Target, thymidylate kinase from Bosea sp. BIWAKO-01: MILEMFGPSGAGKTTMVSALTAHLRGLGYVVNPLIGVRAHPLRRGILKCLASARLLRSAGPAAGIADLFRILPPKDRLWFIRLYWHLALLHHEWVAAQTSDAITIFDQGMVQAVASLIMLSGITDRDPVGRALDIVPKPDLLVRFEAPRSLLEERLRDRWRKIGPLQRYLEIDLQGSLAHVDDVDLVSDMVSARALPMIRISSIDAPSRNLSIDRITAEVQARMRPSRVVAEEPAARGYAALSH

Starting design, a 76-residue minibinder: MEDFFDVFFTEKEFKKLMLKYFIAQIYLLLRNPKLFDYFDTFSFFSGDGDDDYDFDDDDDNDPILEYVIDFFNGDN

Predicted starting complex, target first:
């Protein structure tokens, strides 16, 4: 089962992944929190380098990722390669998660990647955004984080005060991060129009986070199959172009 | 089959950029595993307050990141 945490910067996604993982494990589930859980950075770095070596041996870009970048091309070469590399590794983790009996939680998933590509390309037209959304693999449940714009702005300003000049160079600025709120909203509306399973939650403080954990847990329990009796996935749509 | 190369990069250019990025990641990992993990693109979009790395003044002044960025951008 695949969960994707989807929302703007500052909406509480990373904190939720940690708390939800602990809660679901306490109920006896096997849970794999991927991306955004920052424990053992050396071990994670070694594993990423091994996966990256495998990626580098491939003949070219994965066709689905190439299609995404063709539809919504990032304007900057550094951001282009950083995001391409990240999505290639994410695709590998996503394919592995599709065949797992565990609950895999993505803090940054494929639906979120569409919102990132909108921001980096500057393309907000519904047709190319919809085409990009149609080709990415979808989670079994999308968890949409909502927060008041003023709270997001306050948290983003607080972050910008904490980080140094080099982090500021590598991160999206405050204005871009706030514009990304609108990009997330656009993608969220298009997900709703496609009847993809989505829950809207708030995680702005400990009470709202705890309530949202209970709501997500209920949706997970309602969707979990008792065993692998049912044969297949409607697997083809996301990276269908990869099957050359 | 790889239409991507016809639109944005030659296959040679793309492979060169991919290799440079991989070398940069290896070098970062060997020098500072926390900074390597931060260079991951997705940490820029999640923006949660609990994802601070412990690289305040000392890490922010580490010349390795500036060198890596210059290596990537200055590939003429």
């Amino acid at each position: 089962m695949i969960l994707e945490m989807f929302g703007p910067s500052g909406a509480g996604k990373t904190t939720m992944v940690s708390a939800l993982t602990a809660h679901l494990r306490g109920l006896g589930y096997v849970v794999n929190p991927l991306i955004g859980v920052r424990a053992h950075p050396l071990r994670r770095g070694i594993l990423k380098c091994l996966a990256s070596a495998r990626l580098l041996r491939s003949a070219g870009p994965a066709a689905g990722i190439a299609d995404l970048f063709r539809i919504l091309p990032p304007k900057d070469r550094l951001w282009f390669i950083r995001l391409y590399w990240h999505l290639a590794l994410l695709h590998h983790e996503w394919v592995a998660a599709q065949t797992s009996d565990a609950i895999t939680i993505f803090d940054q998933g494929m639906v979120q990647a569409v919102a990132s590509l909108i921001m980096l390309s500057g393309i907000t037209d519904r047709d190319p955004v919809g085409r990009a959304l149609d080709i990415v693999p979808k989670p079994d449940l999308l968890v949409r984080f909502e927060a008041p714009r003023s709270l997001l702005e306050e948290r983003l300003r607080d972050r910008w005060r904490k980080i140094g000049p080099l982090q500021r160079y590598l991160e999206i600025d405050l204005q871009g991060s706030l514009a990304h709120v609108d990009d997330v909203d656009l993608v969220s509306d298009m997900v709703s129009a496609r009847a993809l399973p989505m829950i809207r939650i708030s995680s702005i403080d400990a009470p709202s986070r705890n309530l949202s954990i209970d709501r997500i847990t209920a949706e997970v329990q309602a969707r979990m199959r008792p065993s692998r009796v049912v044969a297949e996935e409607p697997a083809a749509r996301g990276y269908a172009a990869l099957s050359h | 089959m790889e239409d991507f190369f016809d639109v944005f990069f030659t296959e040679k250019e793309f492979k060169k950029l991919m290799l440079k990025y991989f070398i940069a990641q290896i070098y970062l990992l060997l020098r500072n595993p926390k900074l390597f993990d931060y260079f991951d693109t997705f940490s820029f979009f999640s923006g949660d307050g609990d994802d601070d790395y412990d690289f305040d003044d000392d890490d922010d002044n580490d010349p390795i990141l500036e060198y890596v960025i210059d290596f990537f951008n200055g590939d003429n």

The site combined hydrophobic helical surfaces of the target, including Leu56, Phe80, Ile81, Trp85, Leu166 and Leu170, with basic residues such as Arg44 and Lys48 and a loop containing Ser9 and Gly10. All structures were computed, and every binding outcome is a prediction from the modeled interface rather than a measurement. Each variant was compared with the template, the best design up to that point. Mutated residues are the binder's, and their contact partners are the target's.

## Variant 1

With arginine in place of Lys34 and valine in place of Ile69, the binder's hold was predicted to stay about the same. Arginine, like lysine, only grazed target Pro41, while valine still met Tyr169 and Leu170. That hydrophobic patch apparently tolerated a shorter side chain. The template was unchanged.

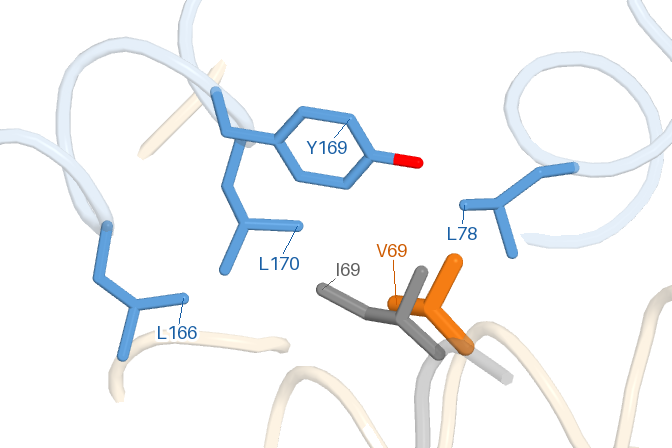
Valine in place of Ile69 near target Tyr169 and Leu170, with the old side chain gray, the new one orange and target residues blue. Each close-up shows one of several predicted models, with close polar atoms joined by dashes; the text follows the consensus of the predictions, so the two can differ.

## Variant 2

Versus the template, the variant with glycine in place of Phe36 and tyrosine in place of Asp48 was predicted to bind about equally well. Glycine gave up helix 3 packing against target Gly45, Lys48 and Cys49. Tyrosine exchanged hydrogen bonds to Lys13 and Thr14 for a backbone bond to Gly10 and packing against Ser9, Leu156 and Arg159. Gains and losses may have canceled, and neither mutation was kept.

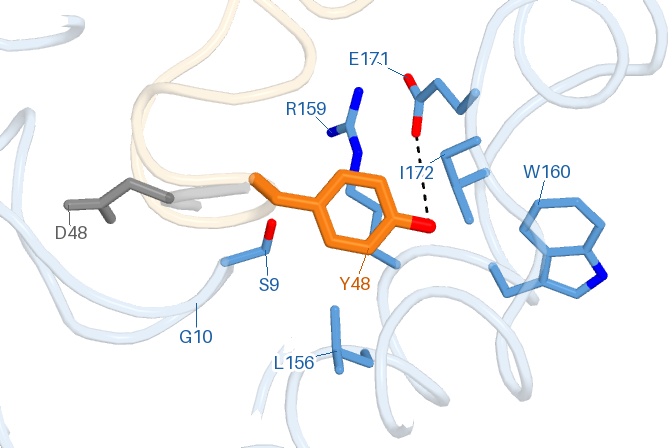
Tyrosine in place of Asp48, with target Ser9, Gly10, Leu156 and Arg159.

## Variant 3

Valine in place of Phe22 and proline in place of Gln25 amounted to a large loss in predicted binding. Both original residues had contacted target Trp85 from helix 2, and Phe22 had also covered Ser52, Ala53 and Leu56. No reliable pose emerged, but reduced bulk and a helix-disrupting proline were plausible causes. Both were discarded.

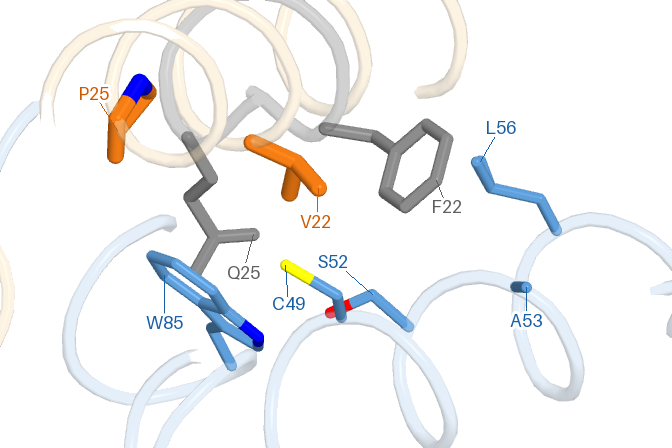
Valine in place of Phe22 and proline in place of Gln25, with target Leu56 and Trp85.

## Variant 4

The complex carrying glutamate in place of Leu29, methionine in place of Phe45, aspartate in place of Ser46 and arginine in place of Leu65 was predicted to be less tight than the template's. Its pose was too uncertain to interpret. Leu29 had lain against target Leu42 and Ile46, and Leu65 against Leu166 and Leu170, so charges on these nonpolar surfaces may have been costly. The set was rejected.

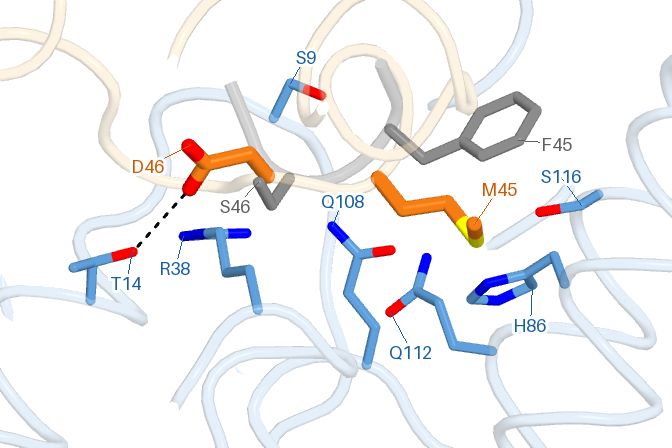
Methionine in place of Phe45 and aspartate in place of Ser46, with target Ser9, Gln108 and Ser116.

## Variant 5

Given arginine in place of Lys15, tyrosine in place of both Asp48 and Asp54, and leucine in place of Asp57, the binder's hold was predicted to tighten. Arg15 reached the target backbone at Leu56, Ser58 and Ala59. In the long loop, Tyr48, Tyr54 and Leu57 lay against Arg159, Lys162 and Gln167, respectively. Positions 15, 54 and 57 had previously lacked stable contacts, so the wider interface probably helped. This became the template.

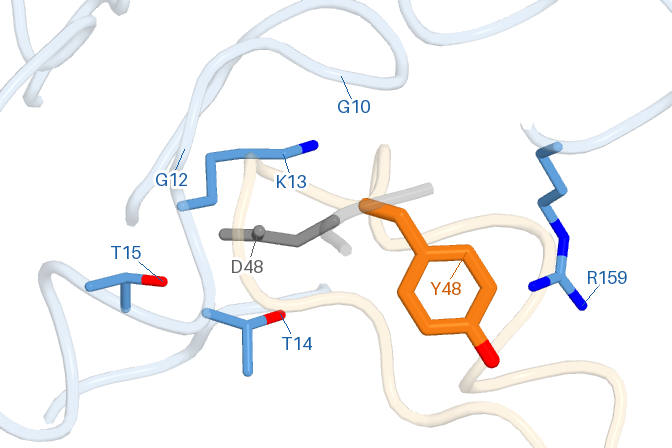
Tyrosine in place of Asp48, with target Lys13, Thr14 and Arg159.

## Variant 6

Against the template, the variant with isoleucine in place of both Arg15 and Gln25, histidine in place of Tyr48 and methionine in place of Glu66 was the weaker predicted binder. The isoleucines could not make side-chain hydrogen bonds, and those to the target's Leu56 region and Trp85 disappeared. His48 lost Arg159, and the pose shifted. Met66 gained packing on Leu166, apparently too little to compensate. Nothing was retained.

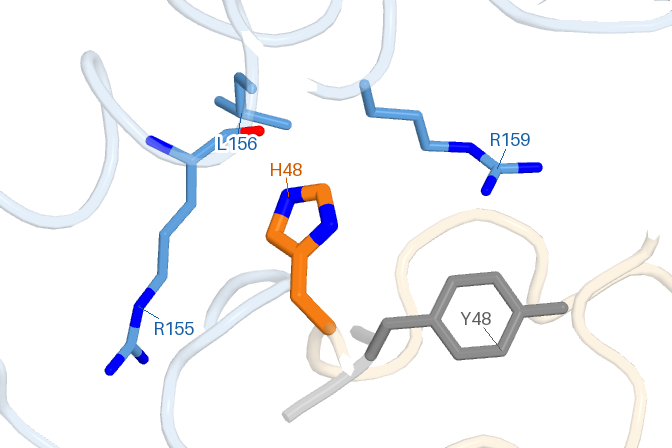
Histidine in place of Tyr48 near target Arg159, with the old binder overlaid on the new pose.

## Variant 7

Methionine in place of Phe4, serine in place of Glu13, isoleucine in place of Leu17 and lysine in place of Tyr38 counted as a predicted loss. Met4 left target Pro61 and Ala66 for Arg77 while keeping Phe80, and Lys38 lost the tyrosine's hydrogen bond to Glu171. Positions 13 and 17 changed little in their contacts, making the aromatic replacements the likelier causes. The template stood.

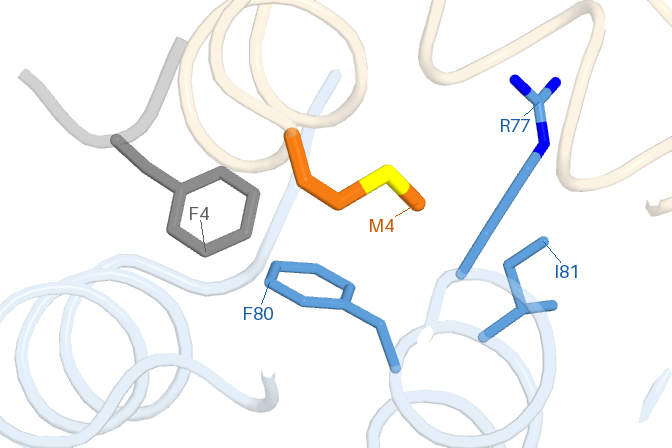
Methionine in place of Phe4 near target Arg77 and Phe80, with the old binder overlaid on the new pose.

## Variant 8

With glutamate in place of Met18, tyrosine in place of Phe22, leucine in place of Phe39 and proline in place of Glu66, the modeled complex bound less tightly. Glu18 hydrogen-bonded to target Tyr84 but lost Leu55, Leu56 and Ile81. Tyr22 kept its packing and added a bond to Cys49, while Leu39 lost a backbone bond to Arg82. Charge beside a nonpolar patch, or proline within helix 5, may have outweighed the new bonds. None was kept.

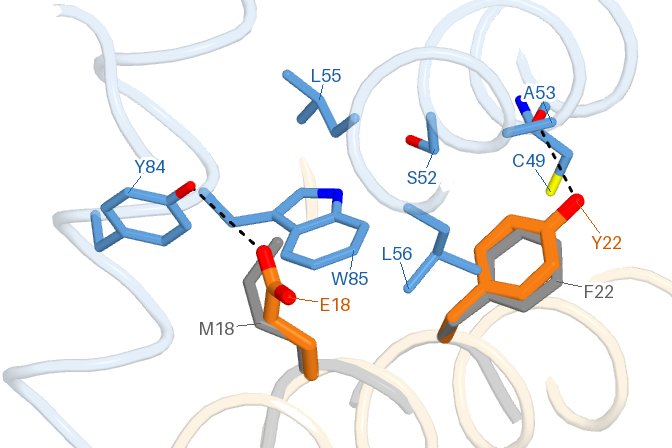
Tyrosine in place of Phe22 and glutamate in place of Met18, with target Cys49, Tyr84 and Trp85.

## Variant 9

With tryptophan in place of Phe4, glutamate in place of Tyr54, alanine in place of Phe55 and asparagine in place of Leu57, the binder's hold was expected to loosen. Trp4 kept the old partners and added target Arg70, and Ala55 met Ile163. However, Glu54 lost Lys162 and Asn57 lost Gln167, suggesting that reduced loop packing contributed. The variant was set aside.

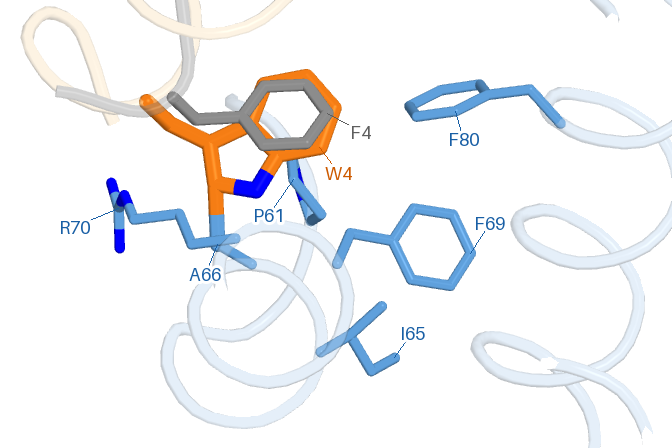
Tryptophan in place of Phe4, with target Pro61, Ala66, Arg70 and Phe80.

## Variant 10

Relative to the template, the variant with isoleucine in place of Arg15, phenylalanine in place of Met18, leucine in place of Phe42 and proline in place of Leu57 was predicted to bind more weakly. Ile15 again lost the bonds to the target backbone. Phe18 retained only Leu56 and Trp85, and Pro57 left Gln167. These losses probably outweighed new contacts, including Leu42 against His86. The template remained.

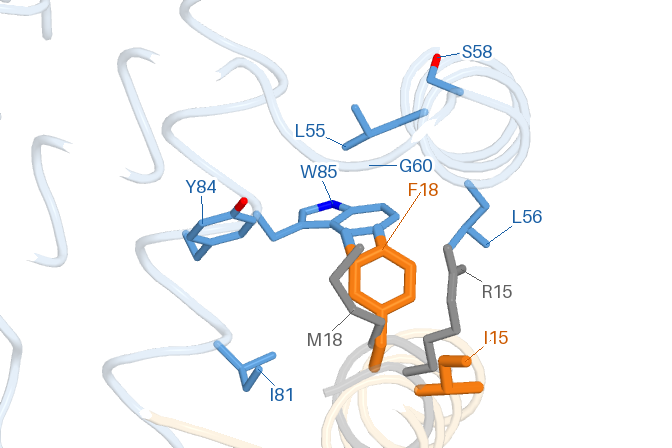
Phenylalanine in place of Met18 and isoleucine in place of Arg15, with target Leu56, Ser58 and Trp85.

## Variant 11

Methionine in place of Phe22, tyrosine in place of Phe44, glutamate in place of Asp52 and arginine in place of Tyr53 were together roughly neutral for predicted binding. Met22 covered less of the target, keeping Ala53 and Leu56. Tyr44 gained Trp79, Glu171 and Ile172, and Arg53 formed a salt bridge with Asp107, possibly balancing that loss. The set was not adopted.

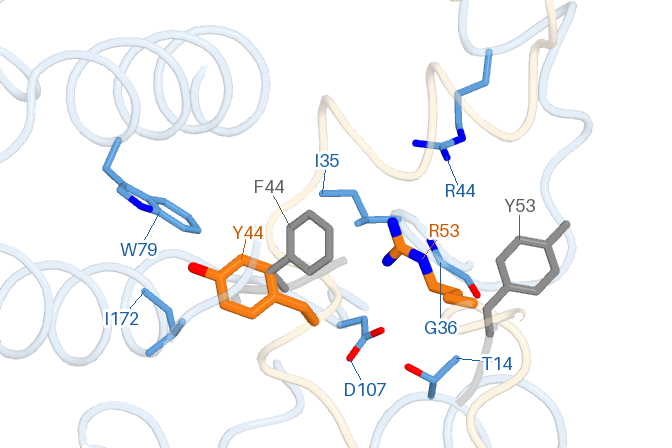
Tyrosine in place of Phe44 and arginine in place of Tyr53, with target Trp79, Asp107 and Ile172.

## Variant 12

The complex with glutamine in place of Met18, proline in place of Phe42, tyrosine in place of Phe44 and glutamate in place of Asp62 was predicted to be tighter than the template's. At the start of helix 4, where proline is readily accommodated, Pro42 settled against target His86 and Gln108. Tyr44 reached Arg159 and Glu171, and Glu62 stayed on Leu166. Gln18 kept only Trp85, so methionine's broader packing seemed dispensable in this combination. All four entered the template.

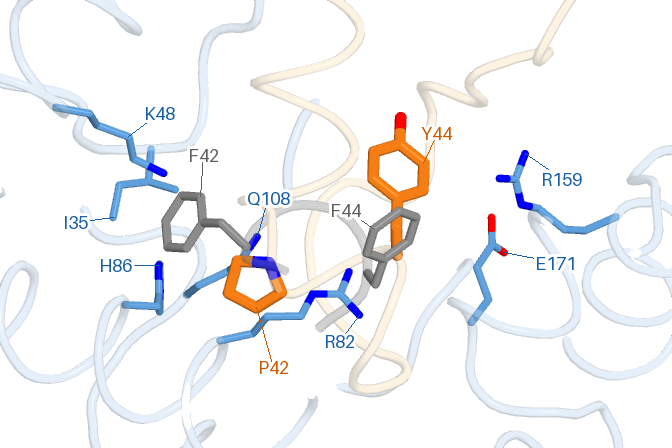
Tyrosine in place of Phe44 and proline in place of Phe42, with target His86, Gln108, Arg159 and Glu171.

## Variant 13

With alanine in place of Phe8, glutamine in place of Glu11, arginine in place of Leu19 and lysine in place of Leu57, the predicted hold was essentially unchanged. Ala8 lost target Arg70 and Pro73, and Arg19 only brushed Leu56. Lys57 traded Leu166 and Gln167 for Ile163 and a backbone bond to Lys162. New packing elsewhere, on Phe80 and Arg82, may have compensated. The template was kept.

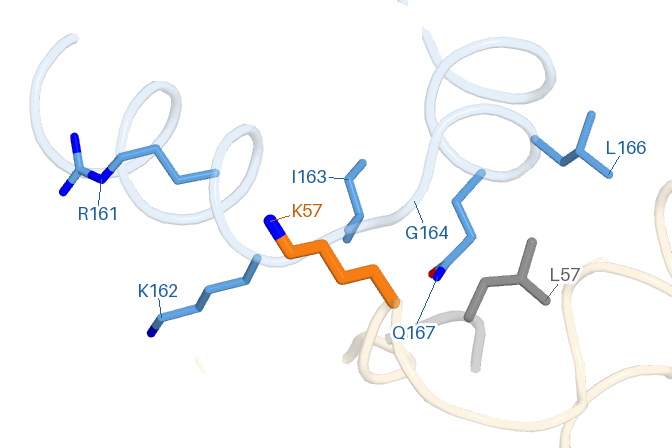
Lysine in place of Leu57, with target Lys162, Ile163, Leu166 and Gln167.

## Variant 14

Compared with the template, the variant with glutamate in place of Phe14, leucine in place of Asp51 and glutamine in place of Glu62 was the weaker binder in the model. Glu14 largely lost the aromatic packing against target Tyr84, and Gln62 drew back from Leu166. Leu51 reached Gly36, apparently an insufficient return. The mutations were dropped.

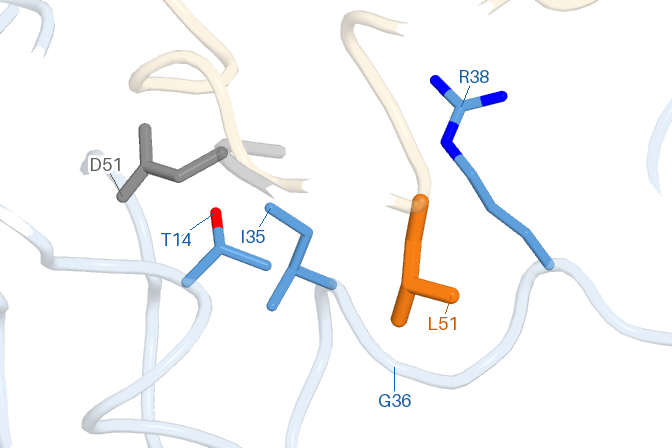
Leucine in place of Asp51 near target Gly36, with the old binder overlaid on the new pose.

## Variant 15

Aspartate in place of Thr41 and leucine in place of Ser46 produced a predicted gain. Both original residues had made only marginal contact. Asp41 formed a salt bridge with target Arg44 and a hydrogen bond to Gln108, while Leu46 nestled against Trp79 and Leu120. Each suited its surroundings, one basic and the other hydrophobic, although their contributions were not separated. This pair was carried forward.

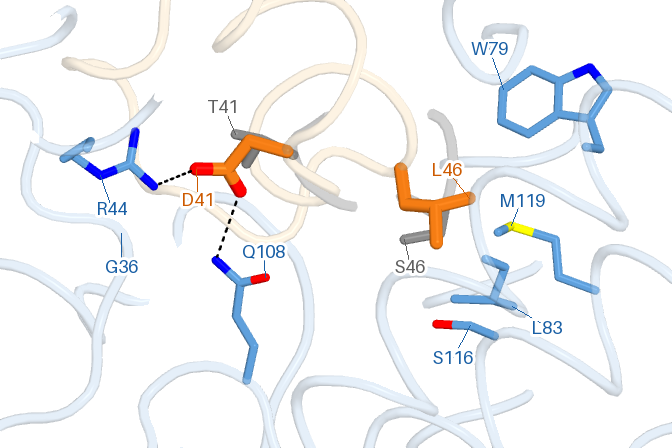
Leucine in place of Ser46 and aspartate in place of Thr41, with target Arg44, Trp79 and Gln108.

## Variant 16

The complex with glutamate in place of Asp3, isoleucine in place of Leu46, glutamine in place of Asp50 and proline in place of Tyr54 was predicted to be about as tight as the template's. Ile46 found hydrophobic partners in target Leu83, Met119 and Ile172. This may have offset the lost hydrogen bonds from Asp50 to the backbone of Gly12 through Thr15 and from Tyr54 to Lys162. The template did not change.

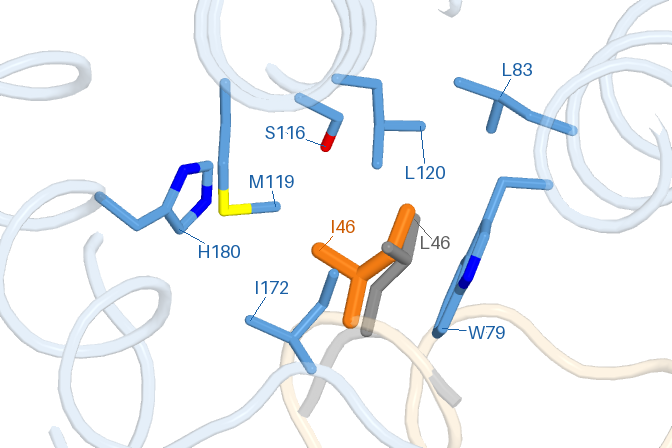
Isoleucine in place of Leu46, with target Leu83, Ser116, Met119 and Ile172.

## Variant 17

With tyrosine in place of Phe9, proline in place of Asp51 and valine in place of Phe72, the binder's hold was predicted to strengthen. Tyr9 and Val72 kept target Phe80 and Leu78, respectively, while Pro51 gave up a salt bridge with Arg155. These contacts did not explain the gain, though binder Phe5 and Phe14 newly met Phe80. This became the template.

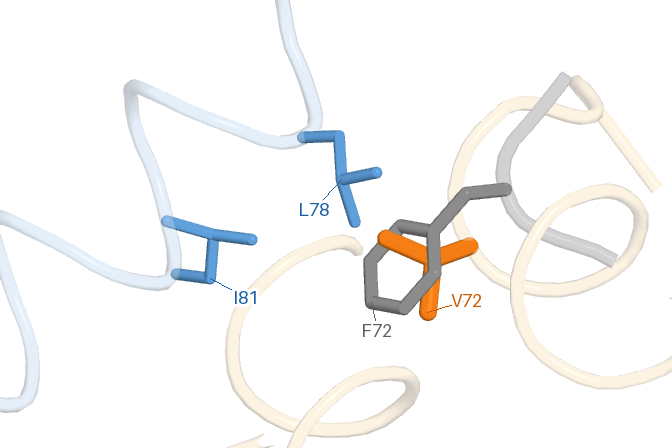
Valine in place of Phe72, with target Leu78 and Ile81.

## Variant 18

Versus the template, the variant with leucine in place of Phe4, glutamate in place of both Asp37 and Asp41, and lysine in place of Glu62 was predicted to be weaker. Leu4 moved from target Ala62 and Ala63 to Ala66, Phe69 and Arg70, and Lys62 stayed on Leu166. Glu37 preserved its salt bridge with Arg44 but Glu41 did not, suggesting that side-chain length mattered at position 41. None was adopted.

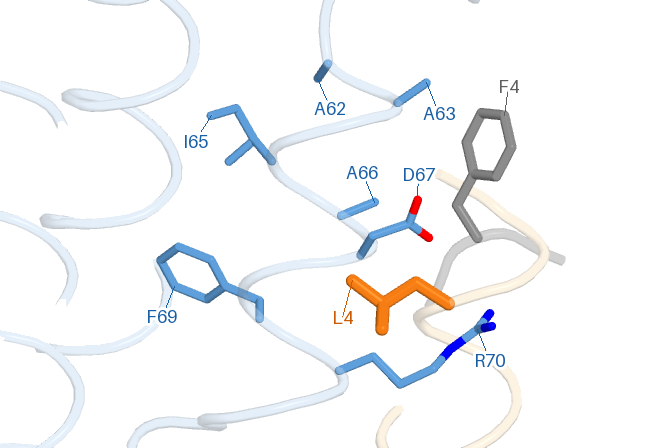
Leucine in place of Phe4, with target Ala62, Ala66, Phe69 and Arg70.

## Final design and target preferences

Variant 17, which accumulated the mutations of variants 5, 12, 15 and 17, was the best design. It had a confidently modeled interface and far better predicted binding than the start.

Final sequence: MEDFFDVFYTEKEFRKLQLKYFIAQIYLLLRNPKLFDYFDDPSYFLGYGDPDYYFDLDDDNEPILEYVIDFVNGDN

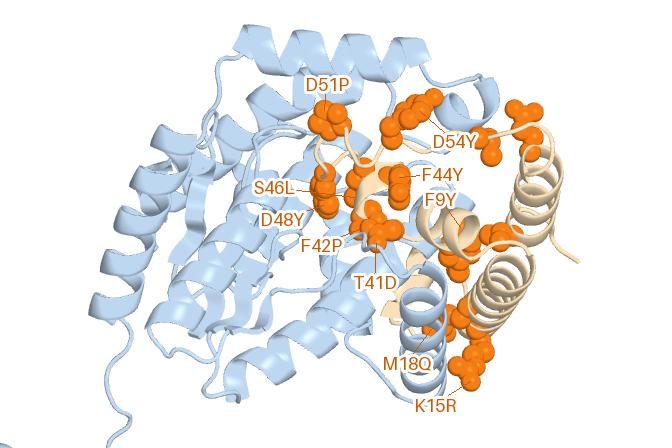
The final complex, with the target pale blue, the binder pale orange and side chains differing from the start as orange spheres.

Because mutations were always combined, preferences at single positions remained inferences. The predictions favored broad hydrophobic coverage. Binder Phe5, Phe14, Leu17, Tyr21 and Phe22 covered the target surface around Leu56, Phe80, Ile81 and Trp85, while Leu29, Leu65 and Ile69 occupied the patches at Ile46 and Leu170. Phenylalanine was favored at binder position 4, where every replacement accompanied weaker predicted binding. Position 46 suited a branched hydrophobic residue, leucine or isoleucine, and positions 69 and 72 accepted valine.

Among polar contacts, the predictions favored binder Arg15 for reaching the target backbone, Gln25 beside Ser52 and Trp85, and Tyr38 against Glu171. Aspartates at binder positions 37, 40 and 41 complemented target Arg44 and Lys48. The models disfavored combinations that put charge at binder positions 14, 29 or 65, proline at helical positions 25 or 66, or isoleucine at position 15. Proline was nevertheless compatible with predicted gains at the start of helix 4 and in the long loop.